Changing a nanobody's loops against CLH_1195

The target is the UPF0122 protein CLH_1195 from Clostridium botulinum.

Target sequence: MEDRVEISMLMDLYSSLLTEKQRSVMALYYDDDLSLAEIAELNKTSRQAIHDLIKRCDKQLLSYESKLNLLQKSMRKEKYIMNFLEELKEKYSVSDKDYLMFKEKLENL

Starting nanobody, numbered sequentially along the chain: QLQLVESGGGLVQAGGSMRLSCAASRNIVLYDMGWHRQAPGKQRELVAKIDGLETEYADSVKGRFTISRDNTKNTVYLQMNSLKVEDTAVYYCAAEDIFNGKEYWGQGTQVTVSS

Predicted complex (target, then binder):
Amino acid sequence: MEDRVEISMLMDLYSSLLTEKQRSVMALYYDDDLSLAEIAELNKTSRQAIHDLIKRCDKQLLSYESKLNLLQKSMRKEKYIMNFLEELKEKYSVSDKDYLMFKEKLENL
Amino acid sequence: QLQLVESGGGLVQAGGSMRLSCAASRNIVLYDMGWHRQAPGKQRELVAKIDGLETEYADSVKGRFTISRDNTKNTVYLQMNSLKVEDTAVYYCAAEDIFNGKEYWGQGTQVTVSS
């Protein structure tokens, strides 16, 4: 099973490419912290079937990111914006209040 | 935790080729991967990095070295062609977590280029 934070962020970007059942099981496991046994009981199937489904979904999400790079590009863009804002604050004496306001506006694009 | 193990180093004659491999203990999709080197008495320097789909090379190796990754094997490669004596160094595989910037380093592999 993959890291919870990593999968949660990949789900934010790519969950529309998964089936409704895949999204449901992934949410139960990664967001609601249910065990494989609990999820299997809810879905009237085996623990192994749930485990295999989650492993396939993990692999699919990682494959999407490997090809599309949306998460990594977003992280790089945010880092670039933060560095730029710090340079402006240093050079032009931007107030802390204005800095935080500009940062919030840029993060919500 | 992410562990990195380099292999493929050794002795090679100038003008030759060598391929280094870096095996990771888990998937590397969400890591910026790179190769660094340290020659005797010198500071460690970046050789090549691969950030998702993009690559960057030190000027001294452009056109001669190629970094690549195989995410299905959790492996990063450095193909080194037209090797020069000045390429002699310990080569280190490095990874940077894209979320928190934490760095992971291998133990290094020696590359020695003889004339």

All structures and binding effects described here are predicted by computer, and none has been measured in a lab.

1. Q: What do G52→N in CDR2 and F99→V in CDR3 do? G52 makes a backbone hydrogen bond to target Q72, while F99 rests against target E6, M9, L71 and M75. A: Predicted affinity rises, and this variant becomes the parent sequence, the base for further changes. N52 only grazes target N69 and Q72, V99 keeps just M9, and binder D51 trades a backbone hydrogen bond with target R76 for a salt bridge. The smaller valine may let the loops settle differently, though neither change is tested alone.

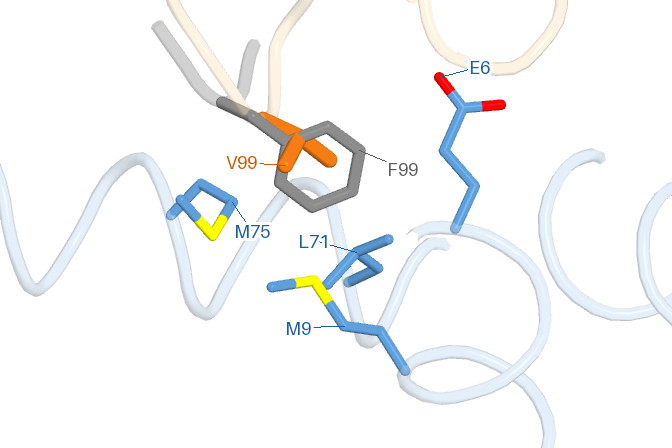
F99→V near target E6, M9, L71 and M75, with the old side chain gray, the new one orange and target residues blue. In every panel, a dashed line is a polar contact in that particular model; only those that persist from model to model count as bonds in the text.

2. Q: How about D32→N in CDR1 with D97→R in CDR3? D32 hydrogen-bonds to target Q72, and D97 sits near target E6, another negative charge. A: Predicted affinity is about the same, so the parent sequence stays. N32 keeps the hydrogen bond, and R97 forms salt bridges with target D3 and E6. Replacing repulsion with attraction looks useful, and the contacts do not explain why no gain follows.

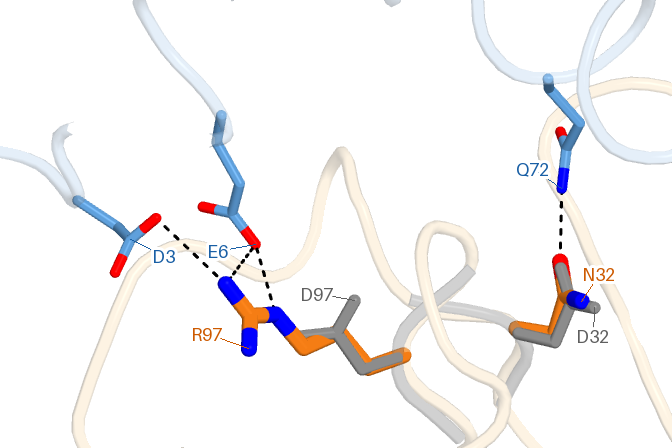
D97→R and D32→N beside target D3, E6 and Q72.

3. Q: What if D97→R comes with D32→Y, E54→D in CDR2 and N100→S in CDR3? D97 lies near target E6, D32 bonds to target Q72, E54 pairs with target R76, and N100 has no stable contact. A: The calculation shows no clear preference, and nothing is kept. R97 pairs with target E6 and D54 still reaches R76, but Y32 merely brushes target K79 and binder D51 loses its salt bridge. Gains and losses may cancel.

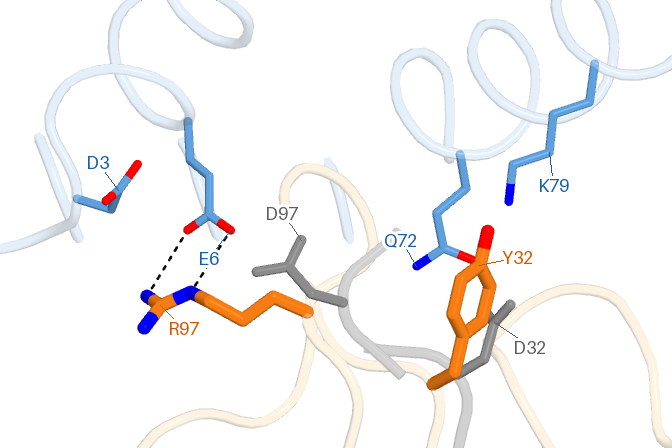
D97→R and D32→Y with target D3, E6, Q72 and K79.

4. Q: What happens with N27→F in CDR1, N52→Y in CDR2, and I98→W and V99→L in CDR3? N27 touches target L62, N52 skims target N69 and Q72, I98 lies against target L71 and Q72, and V99 meets target M9. A: Predicted affinity falls sharply, and the variant is dropped. No reliable bound arrangement emerges, so there are no new contacts to interpret. Every replacement is larger, which makes crowding a plausible cause.

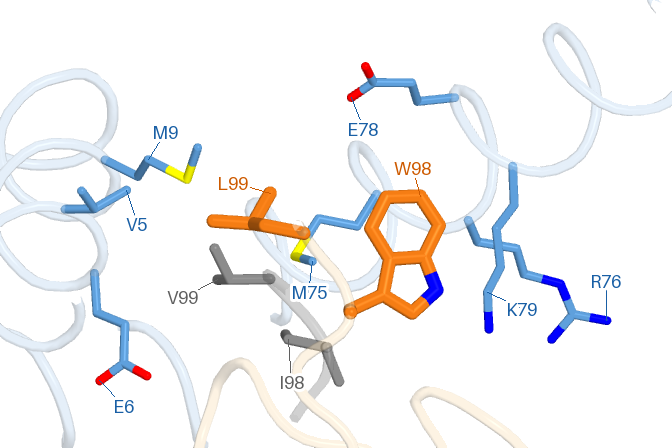
I98→W and V99→L near target residues including E6, M9, M75 and R76.

5. Q: How does D97→R fare alongside E103→L, also in CDR3? D97 is still next to the like charge of target E6, while E103 makes no lasting contact. A: This pair is favored by the calculation and enters the parent sequence. R97 forms salt bridges with target D3 and E6, and binder E96 gains one with target K79, although binder R26 loses its link to target E2. L103 stays off the target. Arginine suits this acidic patch, but it brought no net gain in variants 2 and 3, so its benefit probably depends on the accompanying changes.

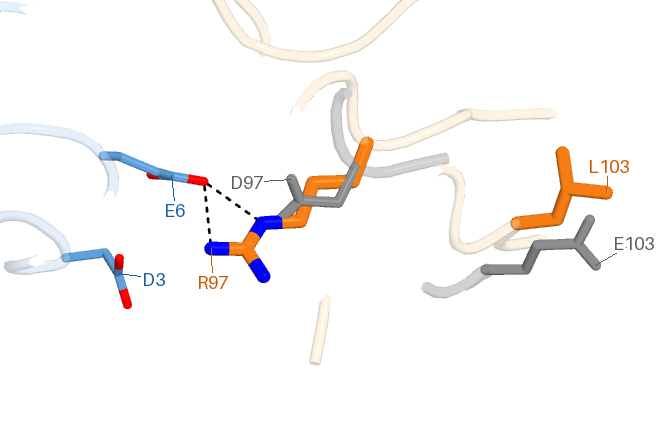
D97→R and E103→L, shown with target D3 and E6.

6. Q: What comes of D32→N, L53→W in CDR2, R97→K and V99→R? D32 now engages both target Q72 and R76, L53 touches target N69, R97 pairs with target D3 and E6, and V99 sits against target E6 and M9. A: The set is strongly disfavored by the calculation and is discarded. W53 spreads over target K67, L68, N69 and K73, and both K97 and R99 pair with target E6. Meanwhile binder I98 leaves target L71, and binder E96 leaves K79. The bulky newcomers may displace more useful interactions than they add.

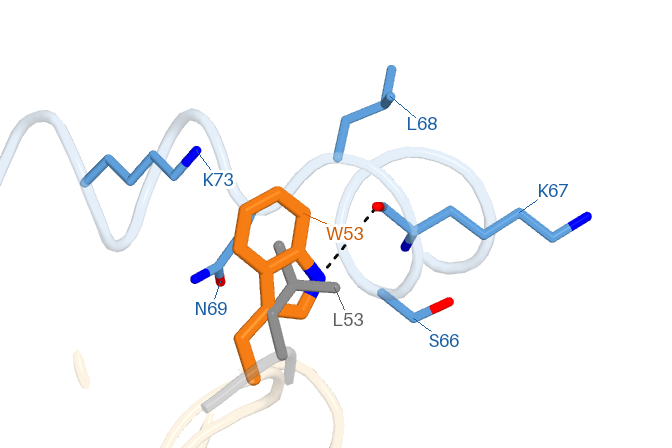
L53→W beside target S66, K67, L68, N69 and K73.

7. Q: What is the effect of D32→N with K102→R in CDR3? D32 has a hydrogen bond to target Q72 and a salt bridge to R76, and K102 has no regular partner on the target. A: Predicted affinity is lower, so the parent sequence stands. N32 retains the hydrogen bond, but a neutral amide cannot form the salt bridge. Binder V29 and L30 also lose target L62 and L10, respectively. These losses may matter in this background, though a role for R102, still out of contact, cannot be excluded.

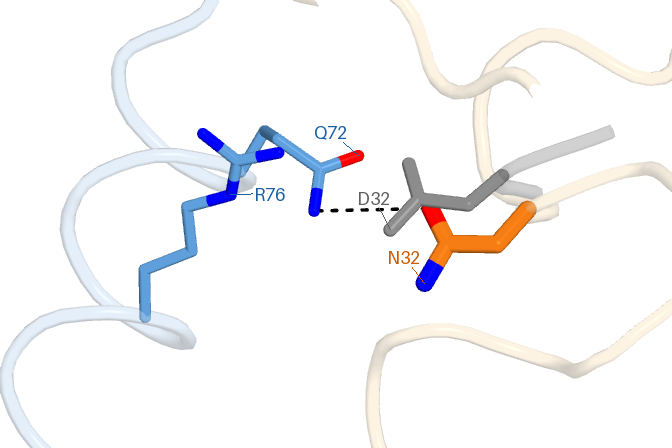
D32→N next to target Q72 and R76.

8. Q: What do N100→S and K102→R do together? Neither CDR3 residue consistently touches the target. A: Predicted affinity falls, and neither change is kept. The new side chains make no stable contact either. Elsewhere, binder V29 loses target L62, binder L30 loses target L10, and binder D32 loses its bond to target Q72. The effect may be indirect, through loop shape.

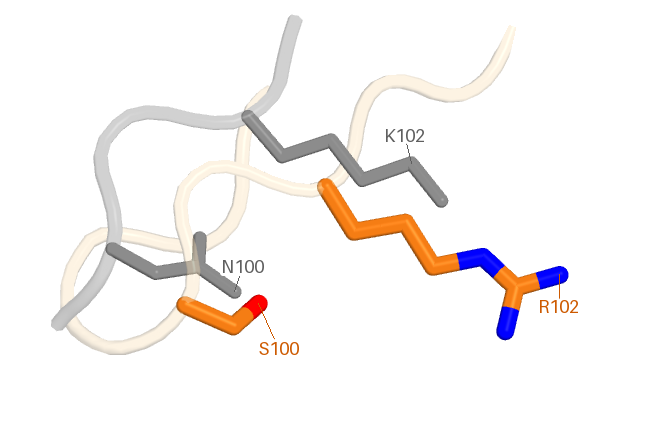
N100→S and K102→R, with no target residue near enough to draw.

9. Q: How does the design respond to V29→Q in CDR1 and R97→K? V29 nestles against target L62, E65 and S66, and R97 pairs with target D3 and E6. A: Predicted affinity holds roughly level, leaving the parent sequence in place. Q29 stays on target L62 and hydrogen-bonds to its backbone, while K97 pairs only with target D3. New hydrogen bonds may offset the lost contacts, and lysine preserves the positive charge.

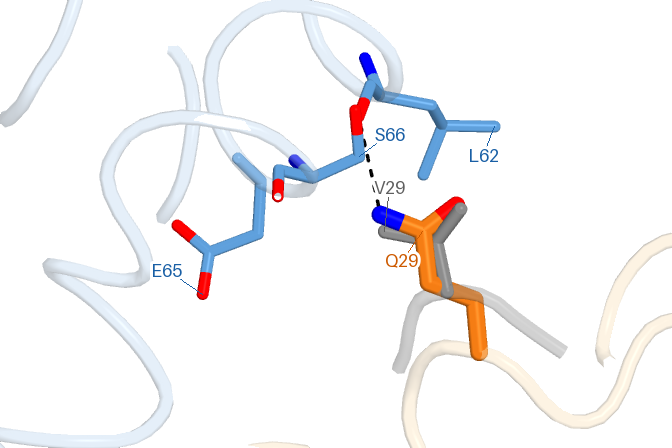
V29→Q against target L62, E65 and S66.

10. Q: What about D51→H in CDR2 and E96→Y in CDR3? D51 hydrogen-bonds to target N69, touches Q72 and forms a salt bridge with R76, while E96 pairs with target K79. A: Predicted affinity is much lower, and the variant is set aside. H51 still touches and hydrogen-bonds to target R76, but Y96 finds no lasting partner. Removing acids that face a positively charged stretch of the target is the likely cost, though their shares cannot be separated.

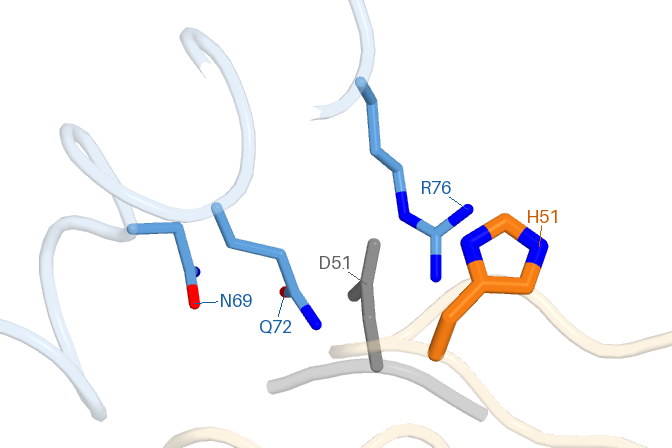
D51→H among target N69, Q72 and R76.

11. Q: Where do N27→Y and D51→W lead? N27 only brushes target L62, and D51 engages target N69, Q72 and R76. A: To a steep fall in predicted affinity, so the parent sequence is retained. Y27 settles against target L62, and W51 lies against target R76 without a salt bridge. Binder N52 also loses target S66 and N69. Aromatic packing seems a poor substitute for the compact, charged aspartate, although Y27 may contribute to the drop.

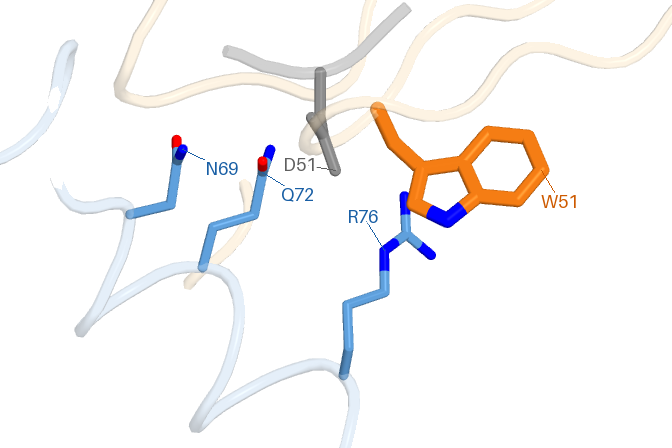
D51→W with target N69, Q72 and R76.

12. Q: What follows from D32→N with V99→I? D32 contacts target Q72 and R76, and V99 rests on target E6 and M9. A: Predicted affinity is probably lower, and the pair is not adopted. I99 keeps target M9 and swaps E6 for V5, while N32 holds only target Q72. Binder V29 and L30 again lose target L62 and L10, so looser CDR1 packing could be involved.

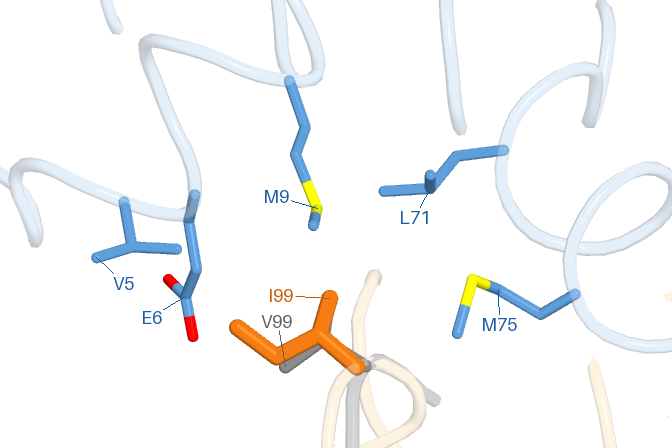
V99→I near target V5, E6, M9, L71 and M75.

13. Q: How do Y31→S and D32→N in CDR1, E56→D in CDR2 and N100→S in CDR3 combine? Only D32 has stable contacts, with target Q72 and R76. A: Predicted affinity is higher, and all four changes join the parent sequence. N32 keeps the bond to target Q72, and the other three remain out of contact. Binder N27 gains target E2 and L62, and binder L53 gains target Q72, while the salt bridges to target D3 and K79 disappear. The loops may sit better overall, but the contacts single out no one change.

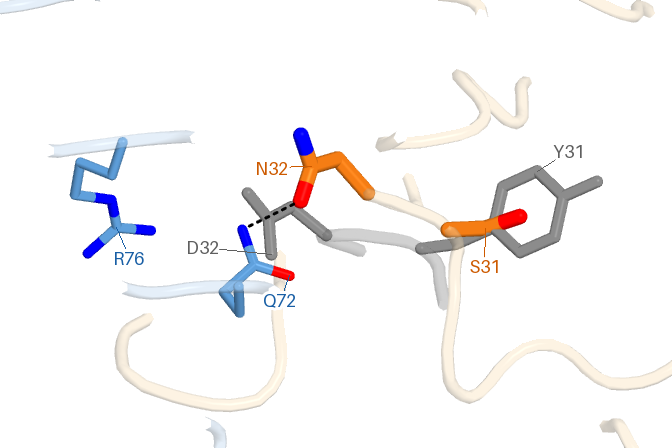
D32→N and Y31→S, shown with target Q72 and R76.

14. Q: What results from L30→S in CDR1, D51→Y, L53→T and R97→Y? L30 lies against target E6, L10 and L62, and L53 against target N69, Q72, K73 and R76. D51 and R97 form salt bridges with target R76 and E6, respectively. A: This variant is heavily disfavored by the calculation and goes no further. S30, Y51, T53 and Y97 hydrogen-bond to target E6, E65, N69 and D3, in that order. Such bonds compete with water and probably cannot repay the lost leucine packing and charge pairing.

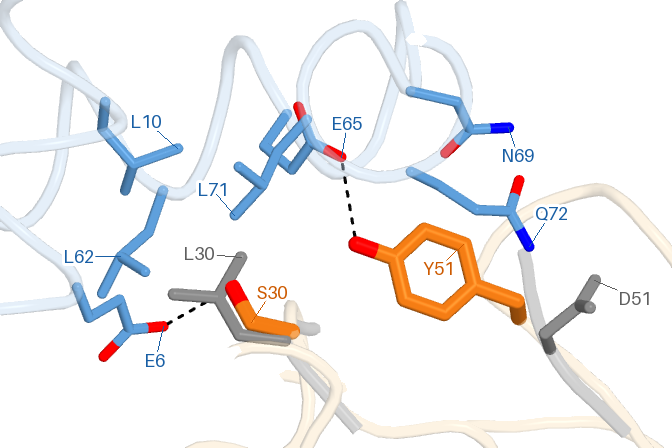
L30→S and D51→Y with target E6, L10, L62, E65, N69, L71 and Q72.

15. Q: And N27→F, L30→D, D51→E and E54→Y? N27 contacts target E2 and L62, L30 sits on target E6, L10 and L62, and both D51 and E54 pair with target R76. A: Predicted affinity falls a long way, and the parent sequence stays. The modelled complex is too uncertain to read contacts from. One possible cause is that D30 brings a negative charge to a site lined by leucines and a glutamate. Keeping an acid at binder position 51 does not rescue this combination.

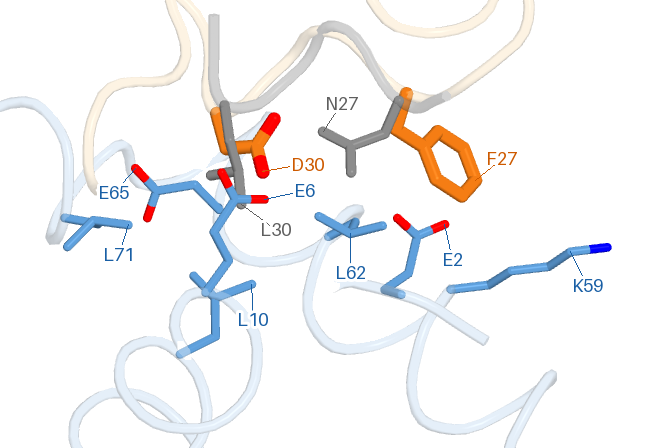
L30→D and N27→F near target residues including E2, E6, L10 and L62.

16. Q: What do N32→Y, E54→D, R97→K and I98→L bring? N32 bonds to target Q72, E54 and R97 pair with target R76 and E6, and I98 touches target L71 and Q72. A: The combination is disfavored by the calculation and is not carried forward. The salt bridges survive and L98 adds target M75, but Y32 only grazes target Q72, and binder V99 loses target E6. The missing hydrogen bond might matter, although variant 3 absorbs a tyrosine there without a net loss.

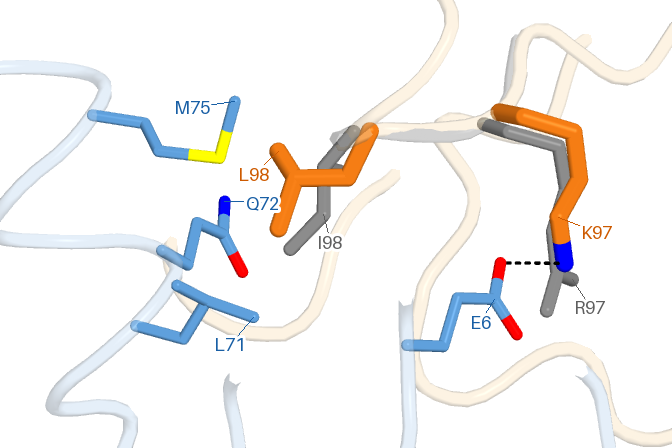
I98→L and R97→K beside target E6, L71, Q72 and M75.

17. Q: How do T55→A in CDR2 and K102→R play out? Neither old residue has a persistent target contact. A: Predicted affinity is essentially unchanged, and so the parent sequence remains. Both new residues stay off the target, while binder N71 gains a hydrogen bond to target S66 and binder L53 loses target Q72. Little seems to change at the interface, and K102→R does not always come with a penalty.

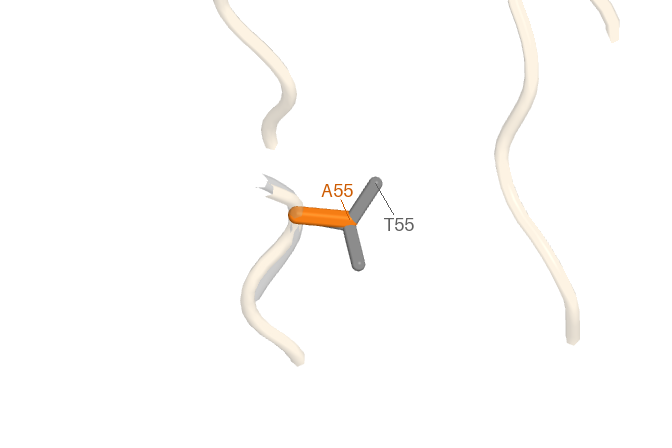
T55→A, with no target residue close enough to show.

18. Q: What happens when V29→M accompanies D51→Q? V29 lies against target L62, E65 and S66, and D51 has its salt bridge with target R76. A: Predicted affinity is far lower, and the changes are dropped. M29 touches the same residues as valine, but Q51 has no stable contact. Binder L30 also loses target L10 and L62, and binder N32 loses target Q72. Both the missing charge and a shifted CDR1 could be responsible.

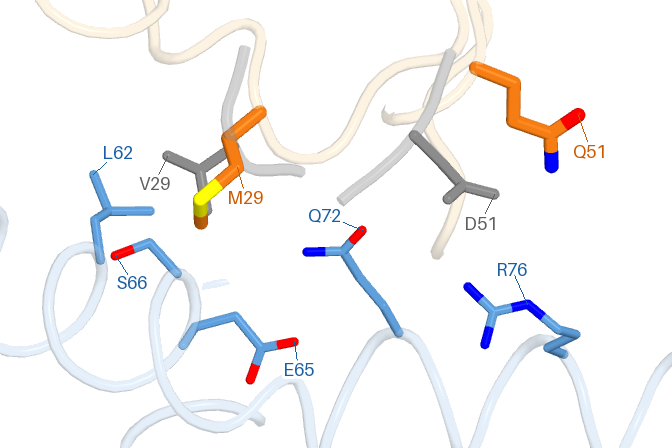
V29→M and D51→Q with target L62, E65, S66, Q72 and R76.

The best design is variant 13, whose predicted affinity is far higher than the starting nanobody's and whose interface is modelled with confidence. It carries G52→N and F99→V from variant 1, D97→R and E103→L from variant 5, and its own Y31→S, D32→N, E56→D and N100→S.

Final sequence: QLQLVESGGGLVQAGGSMRLSCAASRNIVLSNMGWHRQAPGKQRELVAKIDNLETDYADSVKGRFTISRDNTKNTVYLQMNSLKVEDTAVYYCAAERIVSGKLYWGQGTQVTVSS

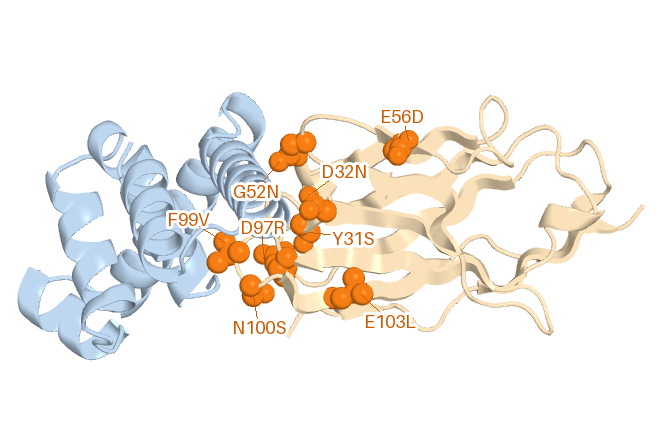
The whole final complex, with the target pale blue, the binder pale orange and side chains that differ from the start as orange spheres.

So what does this target want? Because the changes come in groups, the lessons for single positions are inferences. The predictions favor matching its charges, with binder D51 and an acid at 54 facing target R76, and a positive residue at binder 97, arginine in the best design, facing target E6.

They also favor modest aliphatic side chains against its helices. Binder V29 and L30 cover the area around target L10 and L62, binder L53 spans target N69 to R76, binder I98 meets target L71 and Q72, and binder V99 rests on target E6 and M9. Small amides supply hydrogen bonds, from binder N27, N32 and N52 to target E2, Q72 and N69, respectively.

The predictions argue most consistently against replacing binder D51: every variant that does so, even with glutamate, has much lower predicted affinity. They also disfavor the combinations that make binder position 30 polar or put aromatic bulk at 27, 52, 53 or 98, even where the new side chains add contacts.